Engineer: What surface of the target does this nanobody cover?

Analyst: Mainly one face of a helix and the loop after it, on the hydrogenase maturation nickel metallochaperone HypA from unclassified Gemmatimonadota. All structures and outcomes here are computed rather than measured, with binding judged by scoring predicted interfaces.

Engineer: The target sequence, possibly a single domain, is: MHELSIALEISRLAEERLGRGGLQDLVTVGLEVGNDSGVEAHNLQFCLEALLAPPFRARPLMQLVEGDALRITFLEVDDEHSDDRAA

The starting nanobody is: QVQLVESGGGLVQAGGSLRLSCAASGYPVSLLNMGWFRQAPGKEREGVAAMNSSGSLLLYADSVKGRFTISRDKGKNTVYLQMDSLKPEDTATYYCAAWESSLTAPPEFQWGQGTQVTVSS

Folding the sequences together gives this model.
Amino acid sequence: MHELSIALEISRLAEERLGRGGLQDLVTVGLEVGNDSGVEAHNLQFCLEALLAPPFRARPLMQLVEGDALRITFLEVDDEHSDDRAA
Amino acid sequence: QVQLVESGGGLVQAGGSLRLSCAASGYPVSLLNMGWFRQAPGKEREGVAAMNSSGSLLLYADSVKGRFTISRDKGKNTVYLQMDSLKPEDTATYYCAAWESSLTAPPEFQWGQGTQVTVSS
């Protein structure tokens, strides 16, 4: 269950960064997930997939690293269809 | 390619119960993440409940926690949503979805056609 709380926080931070309506244009959430972070990567993956399910068209992309890191490394957007409000 | 058919929707009074079924064919539910989503008129589709392929994780939207239960019967290749203590705000078209997780590829969601749930006050 703590992976769900983390996934919700990631989604909220992404939305805060991108601005109102910005999740509609989100394609990828890049993440670093450390092997000592206390997070099971497959569980976090499932939670994010569920939260970013259609009508959103985004996916998580995780880089597994050593240490306790757990952070958003990048957000990829598709600006052909929208106003990019994160800039 | 998995095919999903929802059933069990209908008209129910507030405080009542319904059980939705999602019959899957063409692929075992034990290899799929499964979820229930809903969409009310004029609103965005939202996740209601989900279960990962092993059945070890269950997710619920805060608005339904404690009232709705996702479950499955692997022998019938079917996923259920038990909905108790229904409220008018639960009125929506309910969709079943299935997908596989991958750390390297985006998920492809398969959707049912939906079943209508209407909760009257």

Numbering runs sequentially along each chain, without an antibody scheme. Substitutions are always in the binder, and each variant is built on and compared with the reference, the best design so far.

Take N33Y+L59Y+S102Y+T104W. Binder Asn33 rests on target Phe46, and Leu59 on target Leu4, Phe46 and Cys47. Ser102 and Thr104 make backbone hydrogen bonds with target Gln45 and Arg59, respectively.

Analyst: That variant is predicted to bind much more weakly, and no reliable pose emerges. Four added aromatic side chains may crowd the interface, but none can be singled out.

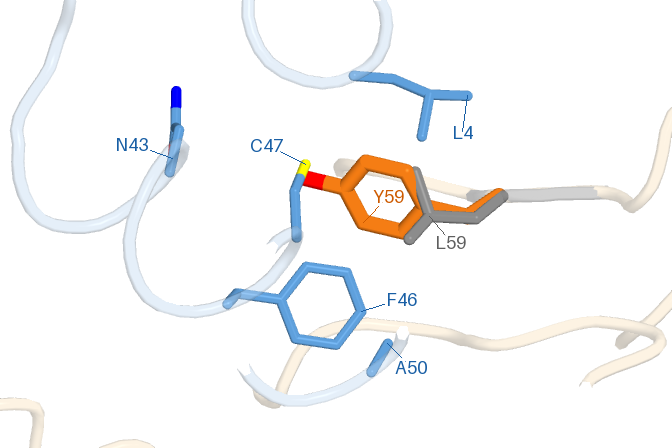
L59Y overlaid near target Leu4, Phe46 and Cys47, with the old side chain gray, the new one orange and target residues blue. Dashes in these pictures mark polar contacts in a single prediction; the description keeps to bonds found in a majority of the models.

Engineer: What about N33W+A50Y+M51E+L103N? Binder Asn33 and Ala50 lie against target Phe46, Met51 grazes it, and Leu103 meets target His42 and Gln45.

Analyst: It is far inferior by the score, with no dependable placement. Large rings at 33 and 50 could fill the space that target Phe46 needs, though the other substitutions may also contribute.

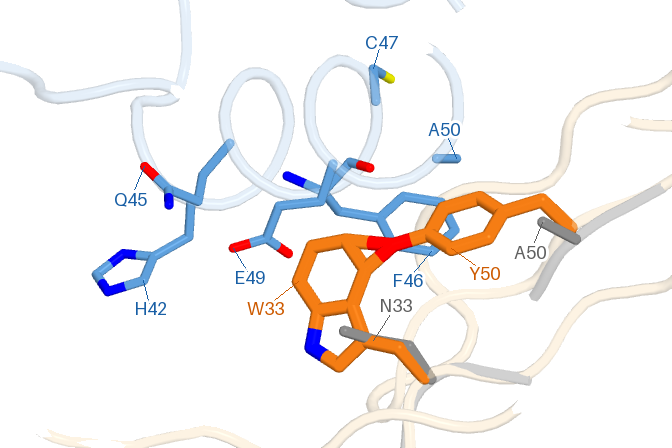
N33W and A50Y overlaid near target Phe46, Glu49 and Ala50.

Engineer: In L59F+S101Y+T104G+F109Y, binder Leu59 and Thr104 start with those same contacts. Ser101 hydrogen-bonds to target Glu49, and Phe109 covers target Ala53 and Pro54. What happens?

Analyst: The modelled interaction gets much weaker, and the pose is uncertain. Tyrosine may be too long to reproduce the serine's hydrogen bond, but no contacts are available to confirm that.

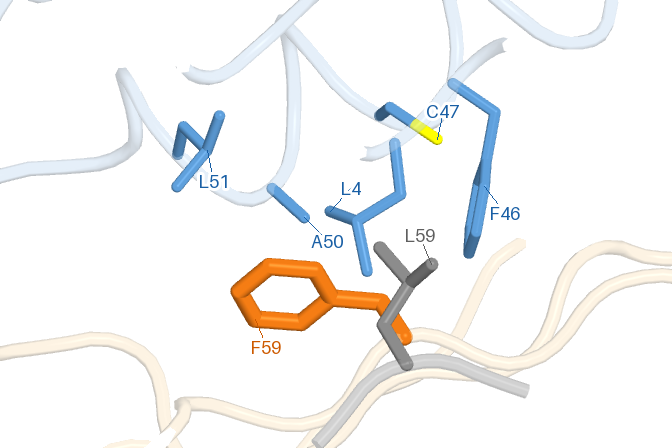
L59F beside target Leu4, Phe46 and Cys47.

Engineer: And F109W alone, replacing that CDR3 ring on target Ala53 and Pro54?

Analyst: It is predicted to improve binding and becomes the reference. Trp109 keeps the same partners. Its broader ring probably covers more of these nonpolar residues, and proline stacks well against aromatic faces.

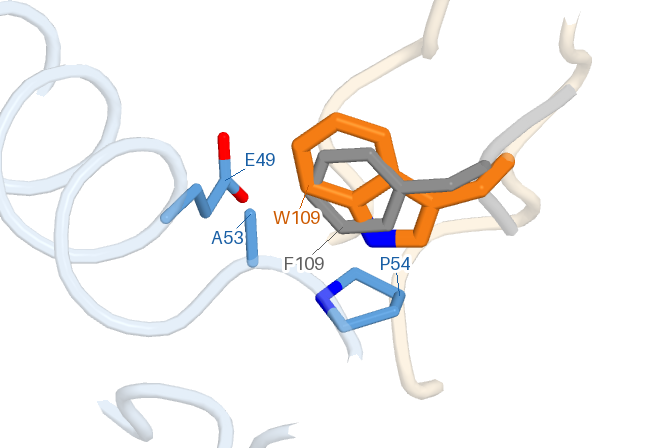
F109W beside target Ala53 and Pro54.

Engineer: How does A50F+N52L+L59I+W109F fare? Binder Ala50, Asn52 and Leu59 all touch target Phe46, while Trp109 lies on target Ala53 and Pro54.

Analyst: It is predicted to be severely damaging and yields no trustworthy pose. It gives up the tryptophan, and again puts a ring at binder position 50, where space may be limited.

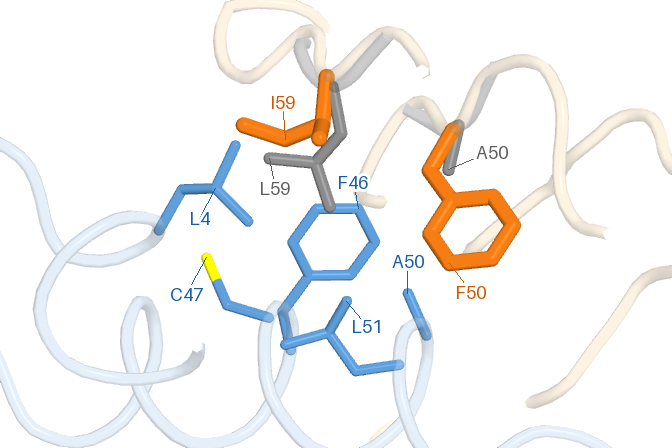
L59I and A50F overlaid near target Leu4, Phe46 and Cys47.

Engineer: Consider A50Y+L57N+S101R+L103F. Binder Ala50 touches target Phe46, Leu57 meets target Asn43 and Phe46, Ser101 bonds to target Glu49, and Leu103 brushes target Gln45 and Leu61.

Analyst: Predicted binding falls sharply, and the binder cannot be placed with confidence. Arginine could in principle pair with target Glu49, but any such benefit is lost in a combination that also changes size and polarity around target Phe46.

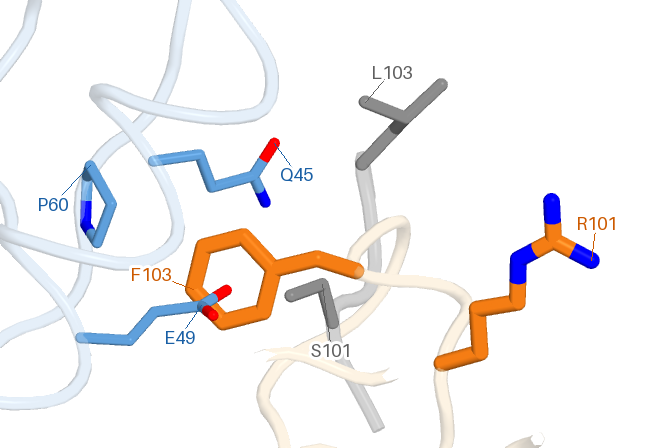
L103F and S101R overlaid near target Gln45, Glu49 and Pro60.

Engineer: What of L57F+L59I+E100V? Binder Leu57 lies on target Asn43 and Phe46, Leu59 on target Leu4, Phe46 and Cys47, and Glu100 has no lasting target contact.

Analyst: This variant is superior by the score, so all three substitutions carry forward. Phe57 keeps the leucine's partners and adds target Cys47, Ile59 retains the old contacts, and Val100 still makes no steady contact. Fuller hydrophobic packing is a plausible reason, although the credit belongs to the set.

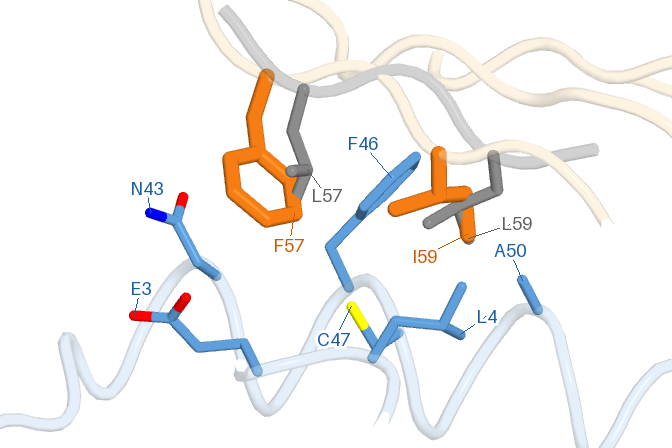
L59I and L57F beside target Leu4, Asn43, Phe46 and Cys47.

Engineer: Take A50S+N52T+F57S+L103S. Binder Ala50, Asn52 and Phe57 surround target Phe46, and Leu103 lightly touches target Gln45, Arg59 and Leu61.

Analyst: The modelled interaction gets far weaker, and the binder shifts. Ser50 only skims target Phe46 and Ala50, Thr52 and Ser57 move toward target Pro54, and Ser103 lands on target Gln24. Small polar side chains probably offer the target's phenylalanine too little nonpolar cover.

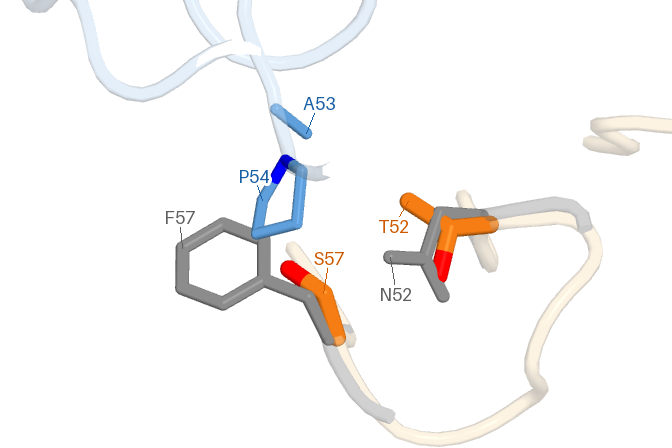
F57S and N52T overlaid near target Ala53 and Pro54.

Engineer: And F57K+I59T+P106L+W109M? Binder Phe57 and Ile59 share target Phe46 and Cys47, Pro106 grazes target Arg59, and Trp109 covers target Ala53 and Pro54.

Analyst: It is predicted to bind more weakly, in a different pose. Lys57 sits on target Ala53 and Pro54, Thr59 still meets target Phe46, Leu106 reaches target Ser11 and Arg12, and Met109 brushes target Leu4. Removing rings from two separate patches may loosen the original arrangement.

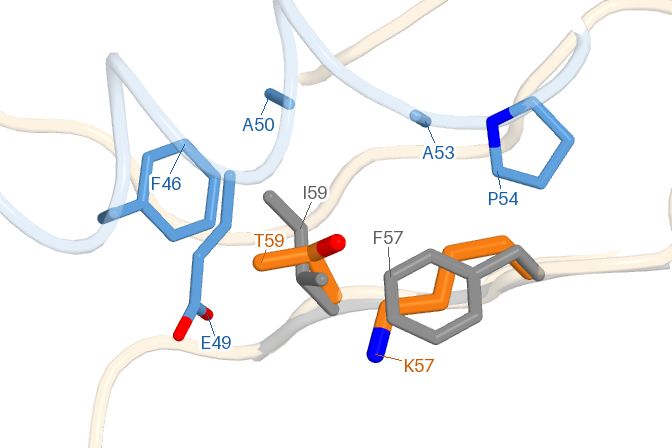
F57K and I59T overlaid near target Phe46, Ala53 and Pro54.

Engineer: N33F+A50F+N52I replaces three binder residues that all contact target Phe46. What is the prediction?

Analyst: It is predicted to impair binding greatly, leaving no credible pose. Hydrophobicity alone is evidently not enough. These small residues probably form a recess for the target's ring, which larger ones would fill.

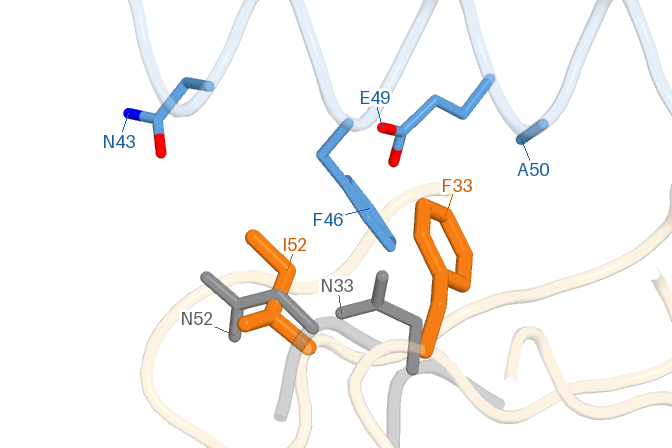
N33F and N52I overlaid near target Asn43, Phe46 and Glu49.

Engineer: What about L103I+T104R+A105K+P106Y? In the reference, each of these CDR3 residues has only a glancing contact with target Arg59, and Leu103 also brushes target Gln45 and Leu61.

Analyst: The variant is predicted to bind more tightly and becomes the reference. Tyr106 hydrogen-bonds to the backbone of target Leu52 and Phe56 and nestles against target Pro54, Phe56, Arg57 and Ala58. Ile103 makes a backbone hydrogen bond with target Arg59, which Arg104 and Lys105 only graze. Tyrosine seems the likeliest contributor, offering the loop both a ring and a hydroxyl, but its effect is not isolated here.

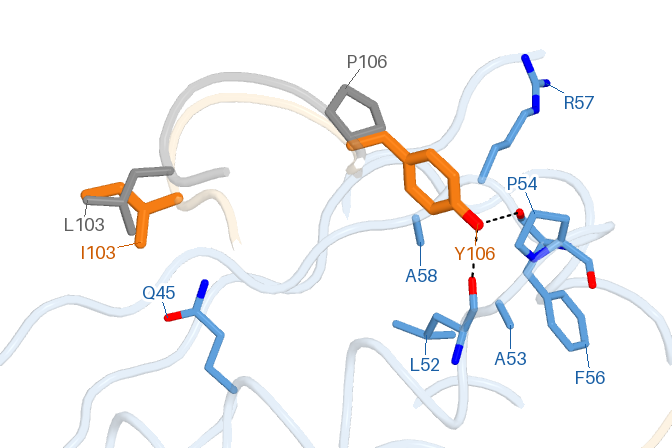
P106Y and L103I beside target Gln45 and the stretch from Leu52 to Ala58.

Engineer: Consider N33F+F57Y+S101T+Y106E. Binder Asn33 touches target Phe46, while Phe57 now spans target Met1, Glu3, Asn43, Phe46 and Cys47. Ser101 bonds to target Glu49, and Tyr106 holds the target loop.

Analyst: It is much inferior by the score, and the pose changes. Phe33 meets target Ala50, Tyr57 moves to target Ala53 and Pro54, and neither Thr101 nor Glu106 keeps a steady contact. Disturbing several anchors together probably explains the shift.

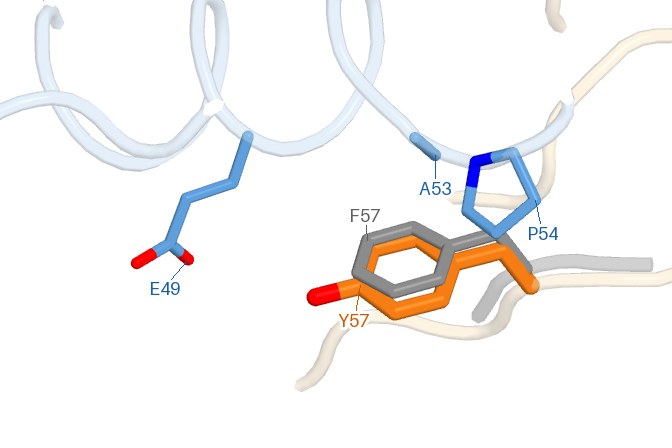
F57Y overlaid near target Glu49, Ala53 and Pro54.

Engineer: And Y106W alone, replacing the tyrosine that packs into the target loop and bonds to its backbone?

Analyst: It is predicted to be strongly damaging. The binder repositions, with Trp106 against target Leu8. Tryptophan is bulkier and lacks the hydroxyl, so the loop probably selects for tyrosine's shape and hydrogen bonding.

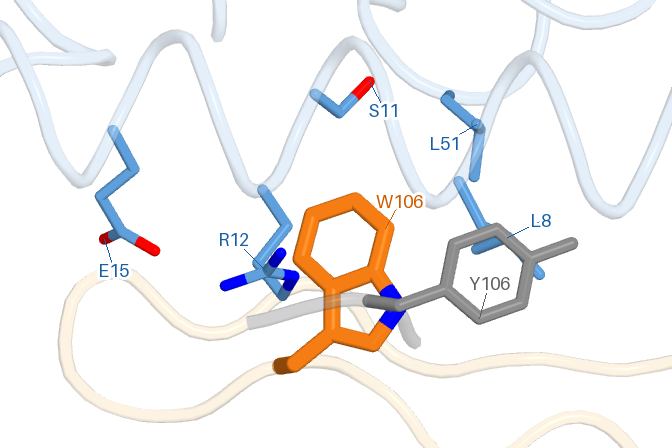
Y106W overlaid near target Leu8, Ser11 and Arg12.

Engineer: How does N33K+I103F+R104Y fare? Binder Asn33 rests on target Phe46, Ile103 has its backbone bond with target Arg59, and Arg104 skims that same arginine.

Analyst: It is predicted to bind far more weakly, in another orientation. Lys33 bonds to the backbone of target Leu51, Phe103 contacts target Ser11, Leu23, Leu51 and Phe56, and Tyr104 meets target Glu15 and Arg20. These contacts apparently cannot replace the original fit.

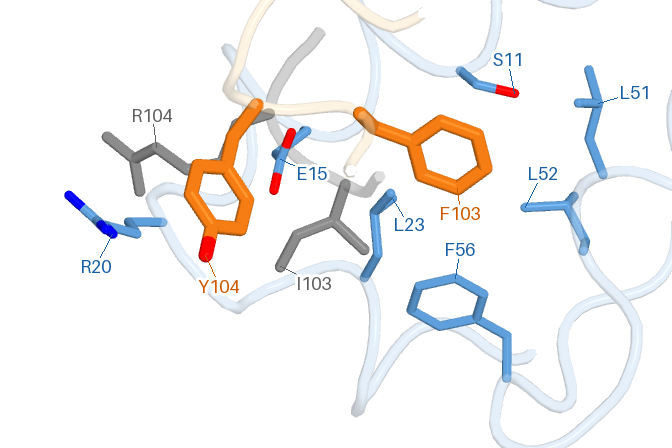
I103F and R104Y overlaid near target Ser11, Glu15, Arg20, Leu23 and Phe56.

Engineer: What does S101G do, given the serine's hydrogen bond to target Glu49?

Analyst: The modelled interaction gets weaker. Gly101 only brushes target Gln45 and Glu49. Binder Ile103 also loses its bond with target Arg59, and Tyr106 loses its bond to target Leu52 and its packing on target Pro54, while gaining contact with target Arg59. The serine therefore seems to steady neighbouring CDR3 residues as well as supplying a hydroxyl.

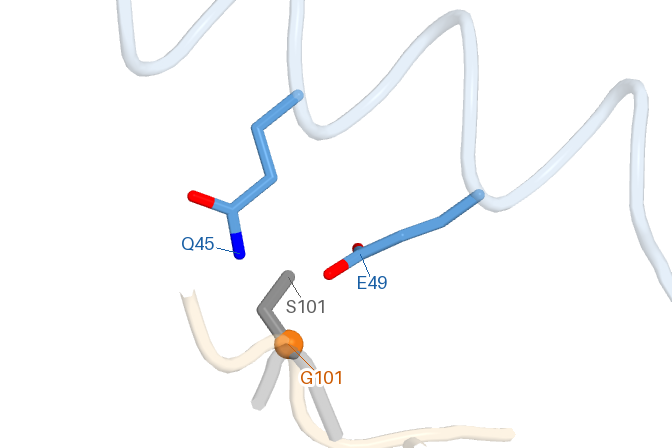
S101G beside target Gln45 and Glu49.

Engineer: Take A50E+N52L+S101E. Binder Ala50 and Asn52 flank target Phe46, and Ser101 bonds to target Glu49.

Analyst: Predicted binding drops steeply, with no convincing pose. One glutamate would be buried beside a nonpolar ring and the other would face a like charge. Either could be costly.

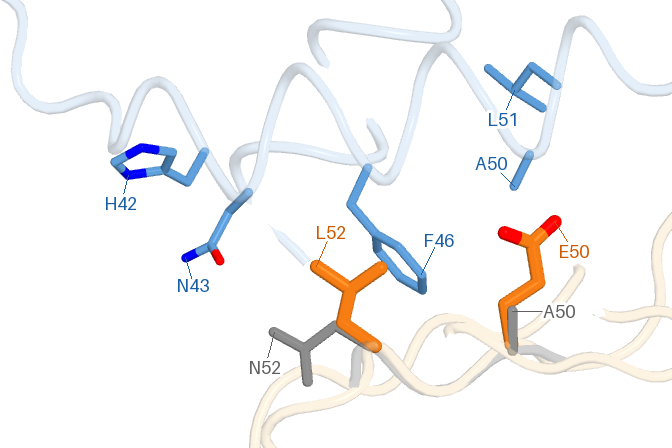
N52L and A50E overlaid near target Asn43, Phe46 and Ala50.

Engineer: And N52F+S101G+P107S? Binder Asn52 touches target Phe46, while Ser101 bonds to target Glu49 and Pro107 lies against it.

Analyst: It is predicted to impair binding severely, and the pose moves. Phe52 meets target Ala50 and Ala53, Gly101 grazes target Phe56, and Ser107 has no stable partner. S101G is already unfavorable alone, and the added ring or lost proline may compound that.

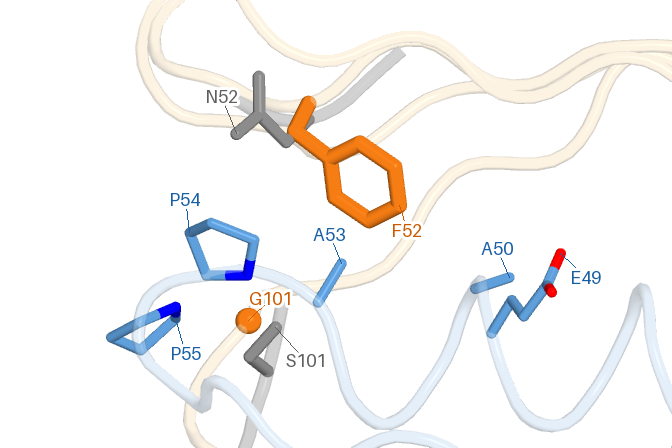
N52F and S101G overlaid near target Glu49, Ala50 and Ala53.

Engineer: What about N33K by itself, replacing the CDR1 asparagine against target Phe46?

Analyst: It is far inferior by the score. The binder relocates, and Lys33 again bonds to the backbone of target Leu51. This substitution alone is enough to upset the pose, probably because a long, charged side chain fits poorly beside the buried ring.

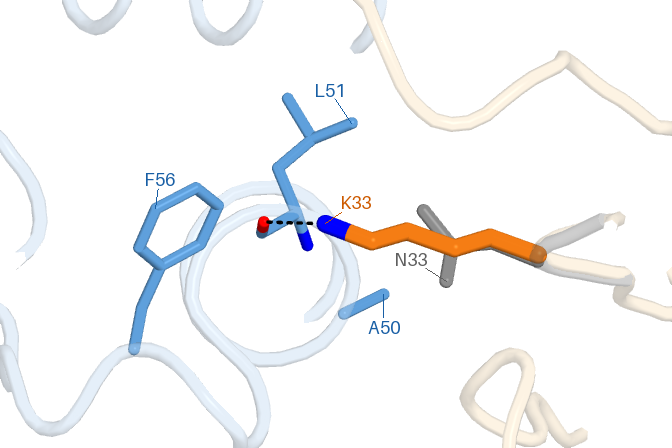
N33K overlaid near target Ala50, Leu51 and Phe56.

Engineer: And W109L, replacing the tryptophan on target Ala53 and Pro54?

Analyst: It is predicted to bind more weakly, with an altered pose that puts Leu109 on target Leu4 and Leu8. Phenylalanine and tryptophan can both occupy the original patch, so a flat aromatic face seems to matter beyond hydrophobicity.

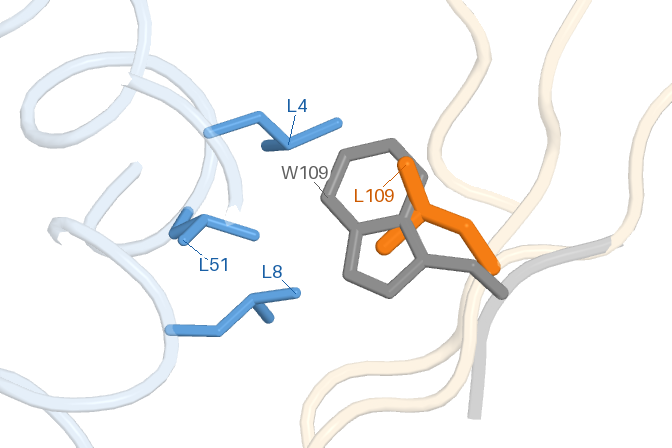
W109L overlaid near target Leu4, Leu8 and Leu51.

Engineer: Which design is best overall?

Analyst: The one carrying L57F+L59I+E100V+L103I+T104R+A105K+P106Y+F109W. It is predicted to bind far more tightly than the starting nanobody, and its interface is modelled with confidence.

Its sequence is: QVQLVESGGGLVQAGGSLRLSCAASGYPVSLLNMGWFRQAPGKEREGVAAMNSSGSFLIYADSVKGRFTISRDKGKNTVYLQMDSLKPEDTATYYCAAWVSSIRKYPEWQWGQGTQVTVSS

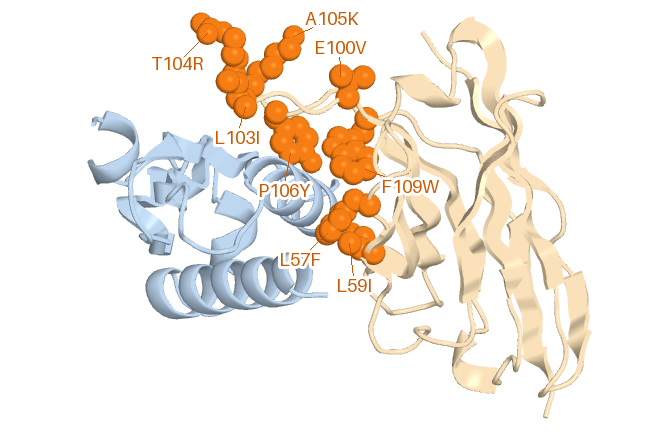
The whole final complex, with the target pale blue, the binder pale orange and side chains that differ from the start as orange spheres.

Engineer: So what does this target want from a binder?

Analyst: The predictions favor a fitted pocket around target Phe46. Binder Asn33, Ala50 and Asn52 stay small, while Trp99, Phe57 and Ile59 supply nonpolar cover, the latter two extending to target Met1 and Cys47. Target Glu49 takes hydrogen bonds from binder Trp99 and Ser101, and the backbone at binder positions 102 and 103 bonds with target Gln45 and Arg59, respectively.

At the target loop, they favor tyrosine at binder position 106 for packing and backbone hydrogen bonds, and tryptophan at 109 over target Ala53 and Pro54. The binder's framework helps there too: Phe37 touches target Ala53, Trp111 lies on target Pro54, and Arg45 bonds to that proline's backbone.

The clearest things to avoid, each shown by a single substitution, are lysine at binder position 33, glycine at 101, tryptophan at 106 and leucine at 109. Combined variants also argue, less directly, against bulk or charge at 33 and 50, large side chains at 52, and polar replacements at 57.